The target, an LTXXQ motif family protein from Dyadobacter (possibly just one domain of it), poses a problem of mixed chemistry. The site lies on helices where acidic and basic side chains alternate with polar groups and small greasy patches. A binder must make up for the water it strips from all those charges while fitting the surface between them.

The target's sequence is: MRFFAIAIFAFFVGMHQAQAQNFKAELKKLDSEIKAAYKNKKLTELEYSKLQREQDVILAAIEKAQADDIVTPDEKNKIHSKIVRSKKRLAKYKTNREVY

The starting antibody Fv is: VH: QVQLLQSGAELVRPGASVTLSCKASGYTSRSNWIHWVKQTPVRGLDWIGAFFLNGDGSASNQKVKGRAILTADKSSSTAYMELRSLTSEDSAVYYCTREYYLDLPWVWGTGTTVTVSS VL: DVLMTQTPLSLPVSLGGQASISCRSSQSIEDDDGEYILEWYLQKPGQSPKLLIYKASNRASGVPDRFSGSGSGTDFTLKISRVETEDLGVYYCFQYDHFPYTFGGGTKLEIK

Co-folded model of the target and the binder:
């Protein structure tokens, strides 16, 4: 009984930690895409600064959720939505027609 | 706890250059923009520019283009602003401020007074 | 450039009274999330500016609830109920949605 309950608890904790690591990996990939777009002149300085603000917001949300050891469904949905929105903004900024 | 420590007062001659420093301590994030703001009694607060302390990126106000050079030493978390070709209109208090997201506030330095006089 | 027009320039008020400060932007400062990228600062003599309100209506940590921000579109208001001596100084609005970032001209709150 005790070993089975410990294994079940450890399994759920491991699953929540794996979700936090997945978000961090996804955020790191997005950060690399943002930096590449900036380096390739696809972003204005303002667009770059706004995407970097979002990176910090998303990272803070992930770390707050990870500090609780258990990522709730609400926390997961909020983090996911922020990442999706940031990806959409990057795509929008890369294709907008700001000419200088 | 985040602090911005600014360099001391400067007395300089017209035409010279000055370099102001701003050391960030207590916290570093991946998105750590240091901003520079000029203040005079007449004009109030004027944004000069920003430098991304943790990566590549900078922006400056066109009013100071070419005269304000923003740099950083990332290993010491210190931002620098060099003002070139100084005139009496550059006499001001210069603040650095750290952009921070979520649960603001922006953190402000104590300011550096620059006096340009012949 | 986004011009931030702040009124009044000087605002005399009685202790315990109410103050209202207006800030108008020359163009939208609404981001893609529908948030207004507007802050209110108080600066006392010899001090750095202190953040009071961010995103037009959110009080910064440690700011008393007698401070409130509101507004939409291009028109924003800072209200101070029950003005105290510690509230005296110069108030600035600030936008950081567009480069260059710009401040309002300031409002000096003083005792009449």
């Amino acid at each position: 009984m005790r070993f089975f309950a410990i294994a079940i608890f450890a399994f759920f904790v491991g699953m929540h930690q794996a979700q936090a690591q997945n978000f961090k990996a996804e955020l790191k990939k997005l950060d690399s895409e943002i930096k590449a777009a900036y380096k390739n002149k696809k972003l204005t300085e303002l667009e770059y600064s706004k995407l970097q603000r979002e990176q910090d917001v998303i990272l803070a949300a992930i770390e707050k959720a990870q500090a609780d050891d258990i990522v709730t469904p609400d926390e997961k949905n909020k983090i996911h939505s922020k990442i999706v929105r940031s990806k959409k903004r990057l795509a929008k900024y890369k294709t907008n027609r700001e000419v200088y | 706890q985040v602090q911005l420590l600014q360099s001391g007062a400067e007395l300089v001659r017209p035409g010279a250059s000055v370099t102001l420093s701003c050391k960030a301590s207590g916290y570093t994030s991946r998105s750590n923009w240091i901003h520079w703001v000029k203040q005079t009694p007449v004009r109030g607060l004027d944004w000069i520019g920003a430098f991304f302390l943790n990566g590549d990126g900078s922006a400056s106000n066109q009013k100071v283009k070419g005269r304000a050079i923003l740099t950083a030493d990332k290993s010491s978390s210190t931002a620098y602003m060099e003002l070139r070709s100084l005139t009496s209109e550059d006499s001001a208090v210069y603040y650095c401020t750290r952009e921070y997201y979520l649960d603001l506030p922006w953190v402000w330095g104590t300011g550096t007074t620059v006096t340009v006089s012949s | 450039d986004v011009l931030m027009t702040q009124t009044p320039l000087s605002l005399p008020v009685s202790l315990g009274g109410q103050a209202s400060i207006s800030c108008r932007s020359s163009q939208s400062i609404e981001d893609d999330d529908g948030e207004y990228i507007l802050e209110w600062y108080l600066q006392k003599p010899g001090q750095s500016p202190k953040l009071l309100i961010y995103k037009a209506s959110n009080r910064a940590s440690g700011v008393p609830d007698r401070f409130s921000g509101s507004g939409s579109g291009t028109d924003f208001t800072l209200k101070i109920s029950r003005v105290e001596t510690e509230d005296l100084g110069v108030y600035y609005c600030f936008q950081y949605d567009h480069f260059p970032y710009t401040f309002g001209g300031g409002t000096k709150l003083e005792i009449k």

Nothing here is measured at the bench: all structures and effects on binding are a model's predictions. Numbering runs sequentially along each chain, following no antibody scheme. Binder residues are marked heavy-chain or light-chain, and each design is compared with the parent, the best design up to that point.

What happens to predicted binding if we go with heavy-chain W33Q, replacing a CDR-H1 tryptophan that rests on target Y48 and S49?

It improves, and this design becomes the parent. The glutamine hydrogen-bonds to target Q52 and to both the side chain and backbone of S49. An amide that donates and accepts hydrogen bonds probably suits this polar spot better than a bulky ring.

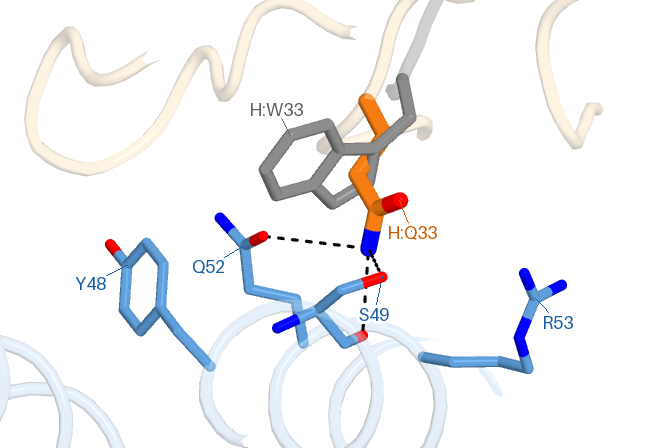
Heavy-chain W33Q near target Y48, S49 and Q52, with the old side chain gray, the new one orange and target residues blue. The close-ups each come from a single predicted structure, whose polar contacts are dashed; the text goes by what most predictions agree on, which may be fewer bonds.

Light-chain F99S replaces a CDR-L3 phenylalanine lying against target E45 and L46. Is modelled binding tightened or loosened?

Loosened greatly, by the look of it. No reliable bound arrangement emerges. Serine is presumably too small and polar to cover the target's leucine as the ring does.

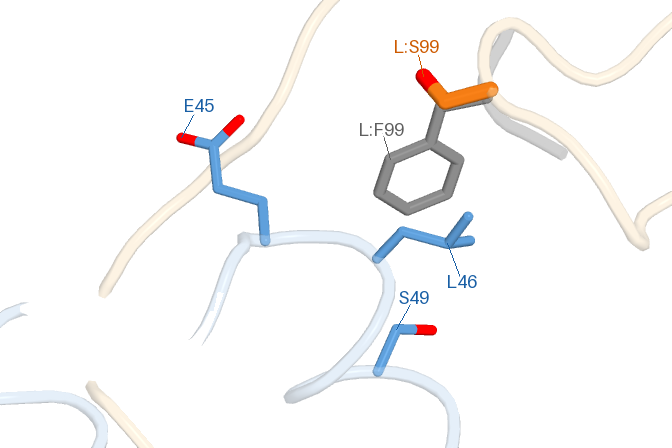
Light-chain F99S, overlaid on the parent's pose, near target E45, L46 and S49.

In CDR-H2, heavy-chain F52N exchanges a ring that sits against target E45, Y48 and S49. What does that do to computed affinity?

It reduces it. The asparagine finds a hydrogen bond to target Y38, but the ring's packing is gone, and heavy-chain Q33 no longer presses on target S49. One polar link seems poor payment for a broad nonpolar contact.

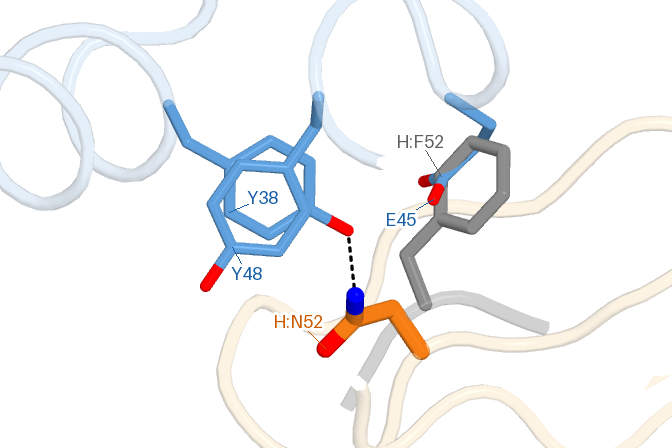
Heavy-chain F52N near target Y38, E45 and Y48, with the parent overlaid on the new pose.

What happens to predicted binding with heavy-chain Q33K + light-chain D32S? The glutamine hydrogen-bonds to target S49 and Q52; the CDR-L1 aspartate pairs with target R89 and K92 and hydrogen-bonds to Y93.

Binding gets weaker. The lysine touches target S49 and Q52 without hydrogen bonding, the serine keeps only a hydrogen bond to R89, and light-chain D33 loses its salt bridge to that arginine. Either swap could be responsible, since both give up well-matched polar contacts.

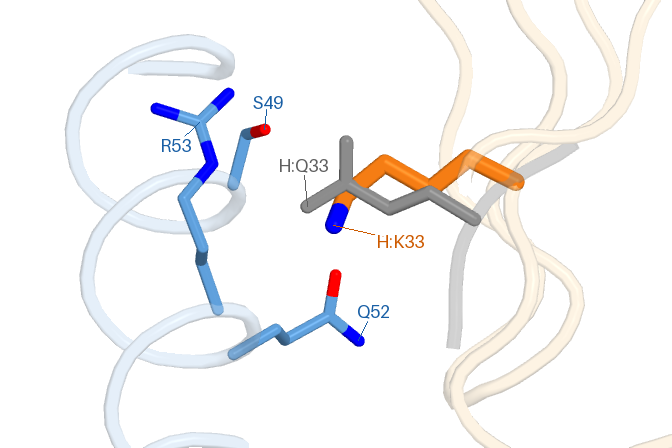
Heavy-chain Q33K near target S49, Q52 and R53.

With heavy-chain G55K, at a CDR-H2 glycine that just grazes target Y48, is modelled binding tightened or loosened?

Loosened, it appears, and the model cannot place the binder with any certainty. A long, positive side chain may be unwelcome so close to target K35.

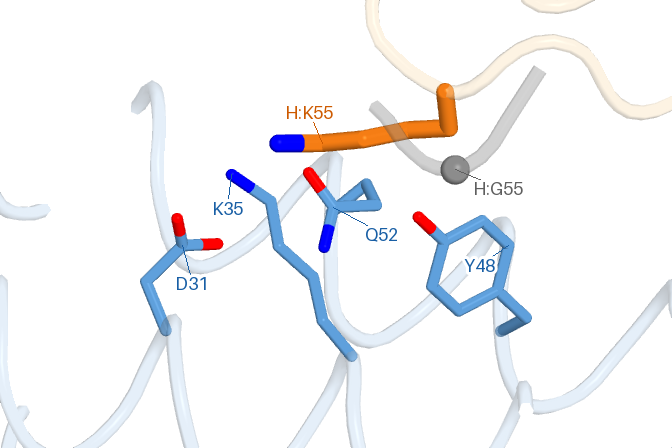
Heavy-chain G55K near target D31, K35, Y48 and Q52.

What does heavy-chain R30W + F52A + G55S do to computed affinity? In the parent, the CDR-H1 arginine brushes target D56, the phenylalanine covers E45, Y48 and S49, and the glycine skims Y48.

It reduces it sharply, leaving no trustworthy pose. Losing the phenylalanine is a plausible cause, given the asparagine result, but the three swaps cannot be separated.

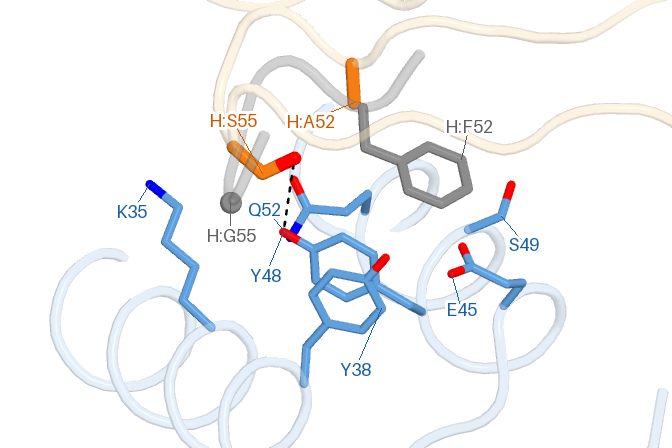
Heavy-chain F52A and G55S near target Y38, E45, Y48 and S49.

Heavy-chain N32M + F52P + light-chain D97E replaces a CDR-H1 asparagine hydrogen-bonded to target D56, the same phenylalanine, and a CDR-L3 aspartate paired with target K50. What happens to predicted binding?

It gets much weaker, and the docking is unresolved. Methionine cannot supply the asparagine's hydrogen bond, proline removes the aromatic face and constrains the backbone, and glutamate moves the charge outward. Any of these might contribute.

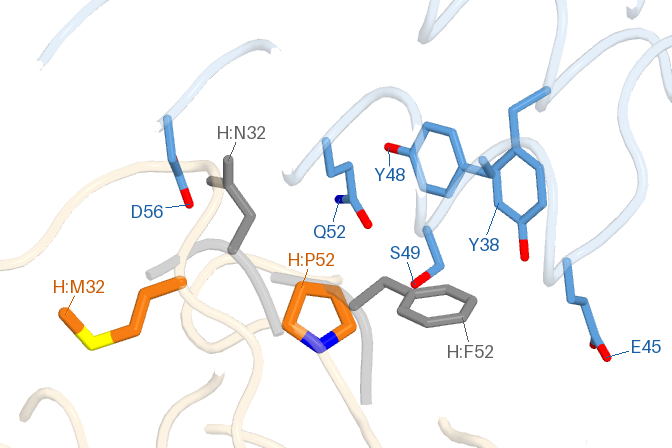
Heavy-chain F52P and N32M, overlaid on the parent's pose, near target Y48, S49 and D56.

Light-chain Y101D changes a CDR-L3 tyrosine in only faint contact with target S49 and R53. Is modelled binding tightened or loosened?

Loosened greatly, with no dependable pose. The tyrosine's sparse contacts do not explain this. Perhaps its ring supports the surrounding loops, or an acid is costly to bury here despite the nearby arginine.

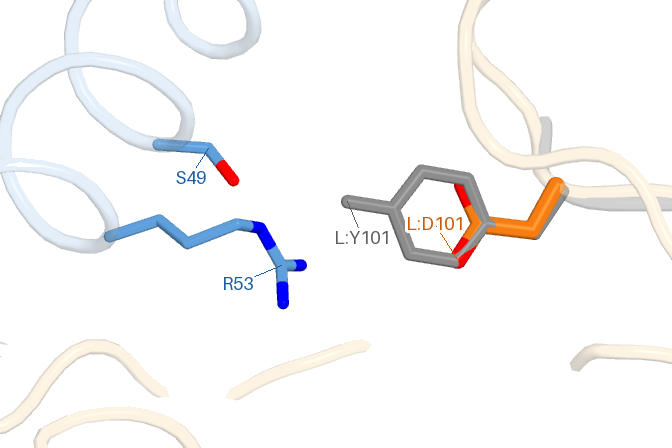
Light-chain Y101D, overlaid on the parent's pose, near target S49 and R53.

What does heavy-chain W106Y, at a CDR-H3 tryptophan that scarcely reaches target R53, do to computed affinity?

It leaves it about the same, so the parent stays. The tyrosine makes no lasting contact with the target, and either aromatic seems adequate at this peripheral position.

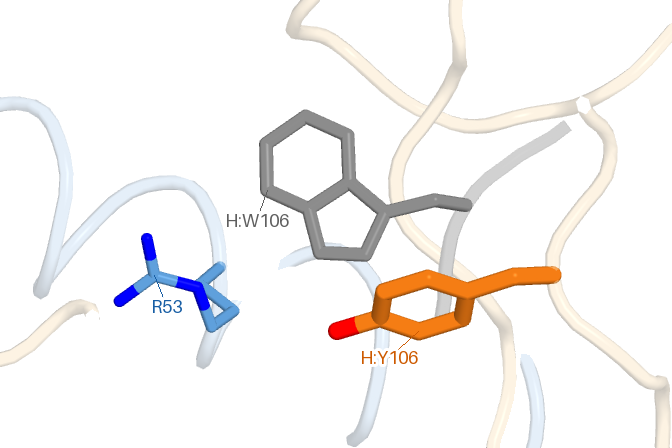
Heavy-chain W106Y near target R53.

What happens to predicted binding with light-chain Y101F, which takes the hydroxyl off the tyrosine grazing target S49 and R53?

Nothing really; it is roughly unchanged, and the swap is not kept. The phenylalanine lightly touches target L46 and R53. Set beside the aspartate result, this suggests that the ring matters and the hydroxyl is dispensable.

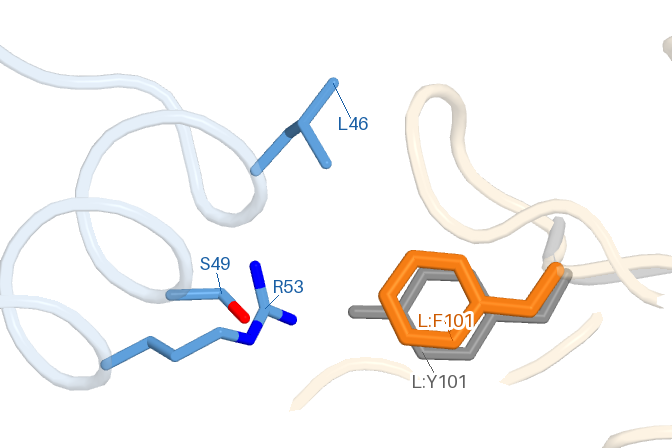
Light-chain Y101F near target L46, S49 and R53.

Heavy-chain G55A + G57V adds side chains to CDR-H2 glycines that skim target Y48 and Y38, respectively. Is modelled binding tightened or loosened?

Loosened, by the look of it. Each new side chain settles against its tyrosine, although heavy-chain Q33 loses its packing on target S49. The contacts hardly account for the decline; a branched valine replacing a flexible glycine may strain the loop.

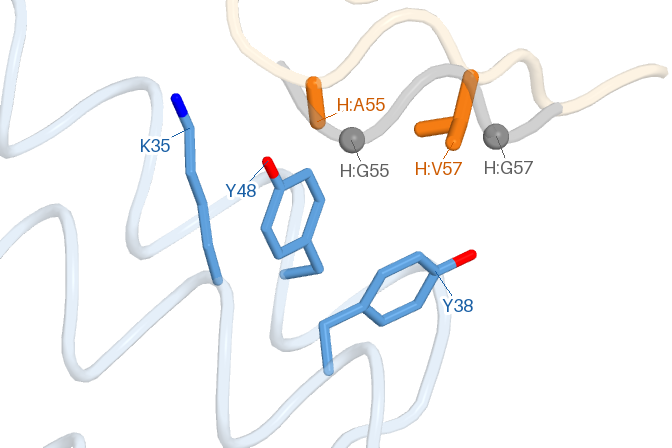
Heavy-chain G55A and G57V near target K35, Y38 and Y48.

What does light-chain D32Q + F99V do to computed affinity? The aspartate engages target R89, K92 and Y93, and the phenylalanine lies on E45 and L46.

It reduces it steeply, and no credible complex forms in the model. Glutamine lacks the charge for salt bridges, while valine is greasy but has much less reach than the ring. Both losses may count.

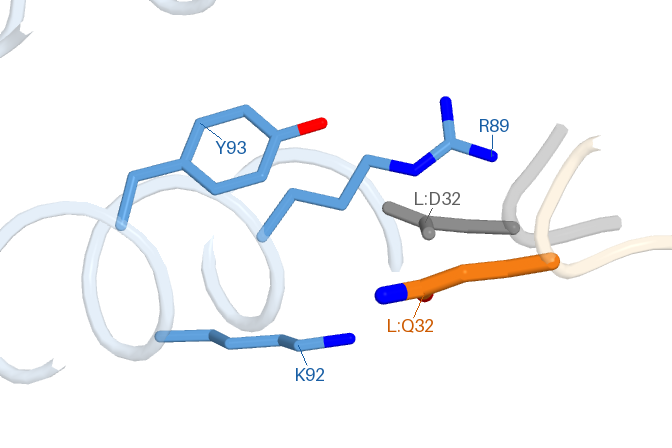
Light-chain D32Q, overlaid on the parent's pose, near target R89, K92 and Y93.

What happens to predicted binding with heavy-chain R30Q + W106Y + light-chain F99D? The first two residues only brush target D56 and R53, respectively, and the third covers E45 and L46.

It gets far weaker, without a settled pose. The tyrosine swap is neutral on its own, and suspicion falls mainly on the aspartate, which removes the ring and brings negative charge toward target E45. The glutamine's share is unknown.

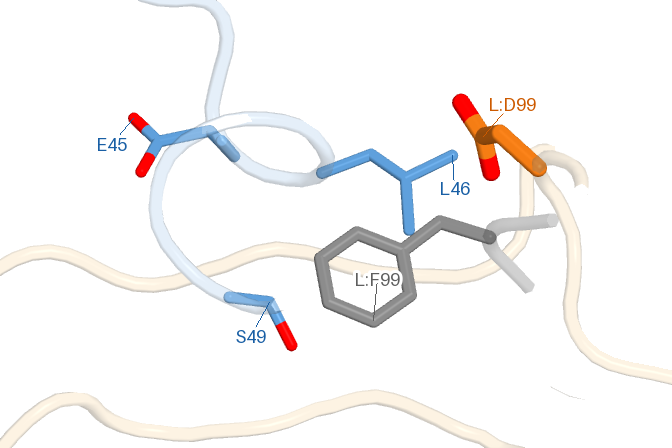
Light-chain F99D near target E45, L46 and S49.

Heavy-chain R30L + N32R replaces the arginine grazing target D56 and the asparagine hydrogen-bonded to it. Is modelled binding tightened or loosened?

Tightened, and this design becomes the parent. The leucine has no persistent target contact, but the new arginine forms salt bridges with target D31 and D56, adds a backbone hydrogen bond with D56 and lies along Q52. A positive charge spanning both acids is the likely benefit, though neither swap is tested alone.

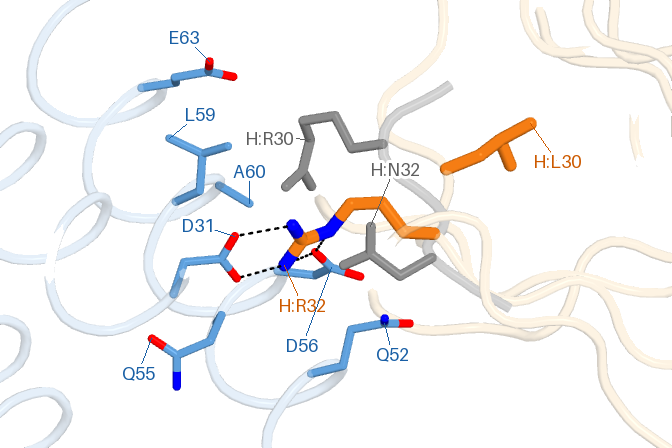
Heavy-chain N32R and R30L near target D31, Q52 and D56.

What does heavy-chain Q33S, shortening the residue that hydrogen-bonds to target S49 and Q52, do to computed affinity?

It reduces it greatly. The serine holds no steady contact, and heavy-chain R32 loses its backbone hydrogen bond with target D56. Polarity alone seems insufficient without glutamine's reach.

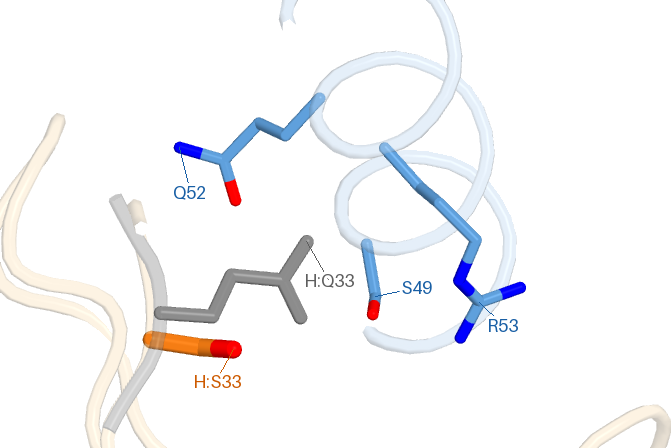
Heavy-chain Q33S near target S49, Q52 and R53.

What happens to predicted binding with heavy-chain G55V + Y101G + light-chain D32E? The glycine skims target K35, K39 and Y48, the CDR-H3 tyrosine rests on D56 and A60, and the aspartate now pairs only with R89.

It improves, and all three swaps are carried forward. The valine nestles against target K35, Y38 and Y48, while the new glycine hardly meets A60. The glutamate bridges both R89 and K92 and leans on Y93. Added packing and a longer acid may outweigh the lost ring, but no single swap can claim the gain.

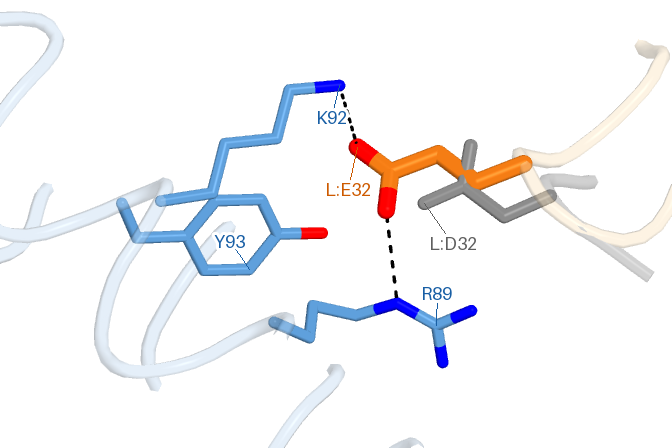
Light-chain D32E near target R89, K92 and Y93.

With heavy-chain Q33V + F52W + S58G, is modelled binding tightened or loosened? The glutamine hydrogen-bonds to target S49, the phenylalanine covers E45, Y48 and S49, and the CDR-H2 serine brushes Y38 and E45.

Loosened, it seems. The valine makes no steady contact, the tryptophan keeps target Y48 and S49 but loses E45, and the glycine remains marginal. Heavy-chain R32 also loses both salt bridges. New hydrogen bonds elsewhere apparently fail to compensate.

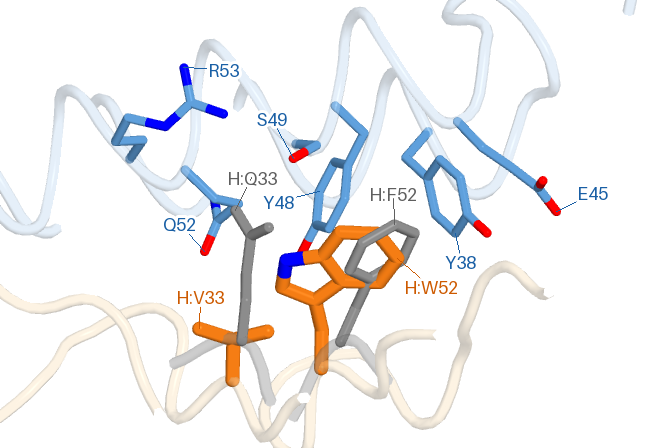
Heavy-chain F52W and Q33V near target E45, Y48, S49 and Q52.

What does heavy-chain V55A + G57S + S58M do to computed affinity? The valine sits against target K35, Y38 and Y48; the glycine grazes Y38, and the serine Y38 and E45.

It leaves it essentially alone, so the parent stays. The alanine retains both target tyrosines but loses K35, while the new serine and methionine make only glancing contacts. Since alanine is tolerated here, the earlier G55A + G57V decline may owe more to its valine, though the backgrounds differ.

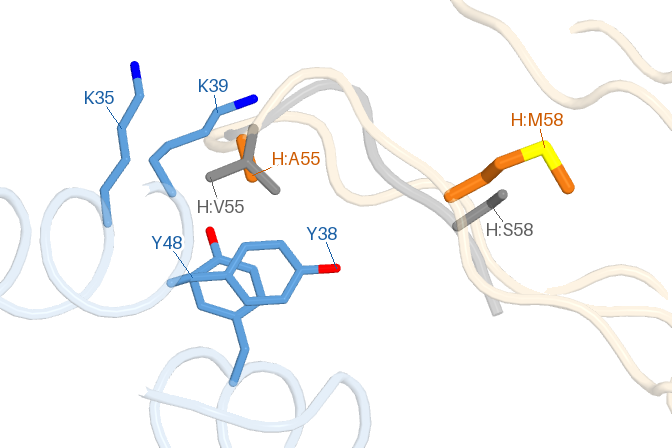
Heavy-chain V55A and S58M near target K35, Y38 and Y48.

The best design overall carries heavy-chain R30L + N32R + W33Q + G55V + Y101G and light-chain D32E. It is predicted to bind far better than the starting antibody, with a confidently modelled interface.

Its sequence is: VH: QVQLLQSGAELVRPGASVTLSCKASGYTSLSRQIHWVKQTPVRGLDWIGAFFLNVDGSASNQKVKGRAILTADKSSSTAYMELRSLTSEDSAVYYCTREYGLDLPWVWGTGTTVTVSS VL: DVLMTQTPLSLPVSLGGQASISCRSSQSIEDEDGEYILEWYLQKPGQSPKLLIYKASNRASGVPDRFSGSGSGTDFTLKISRVETEDLGVYYCFQYDHFPYTFGGGTKLEIK

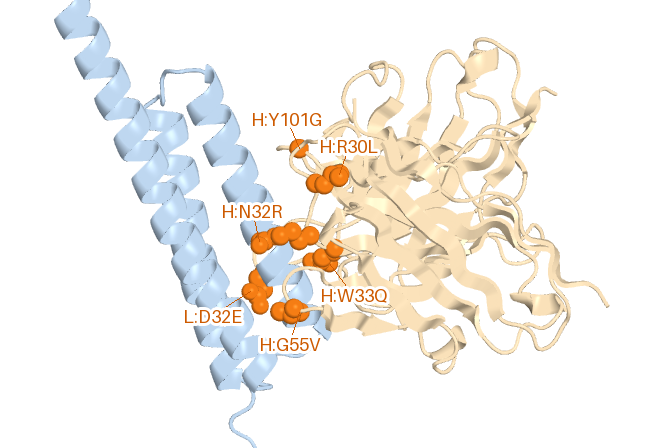
The whole final complex, with the target pale blue, the binder pale orange and side chains that differ from the start as orange spheres.

The predictions favor a binder that matches this target patch by patch. They favor phenylalanine at light-chain 99 over target E45 and L46, phenylalanine at heavy-chain 52 against Y48, and an aromatic ring at light-chain 101. Heavy-chain 33 does best with glutamine reaching target S49, and heavy-chain 55 accommodates a small nonpolar side chain beside Y38 and Y48.

The best model also pairs charges: arginine at heavy-chain 32 with target D31 and D56, acids at light-chain 32 and 33 with the R85, R89 and K92 cluster, light-chain D97 with target K50, and heavy-chain E99 with target R53. Some of these pairings are never tested separately.

The predictions argue against shrinking the two phenylalanines, shortening heavy-chain Q33, putting lysine at heavy-chain 55 or placing an acid at light-chain 101. More tentatively, they discourage neutralizing light-chain 32 or putting a branched side chain at heavy-chain 57.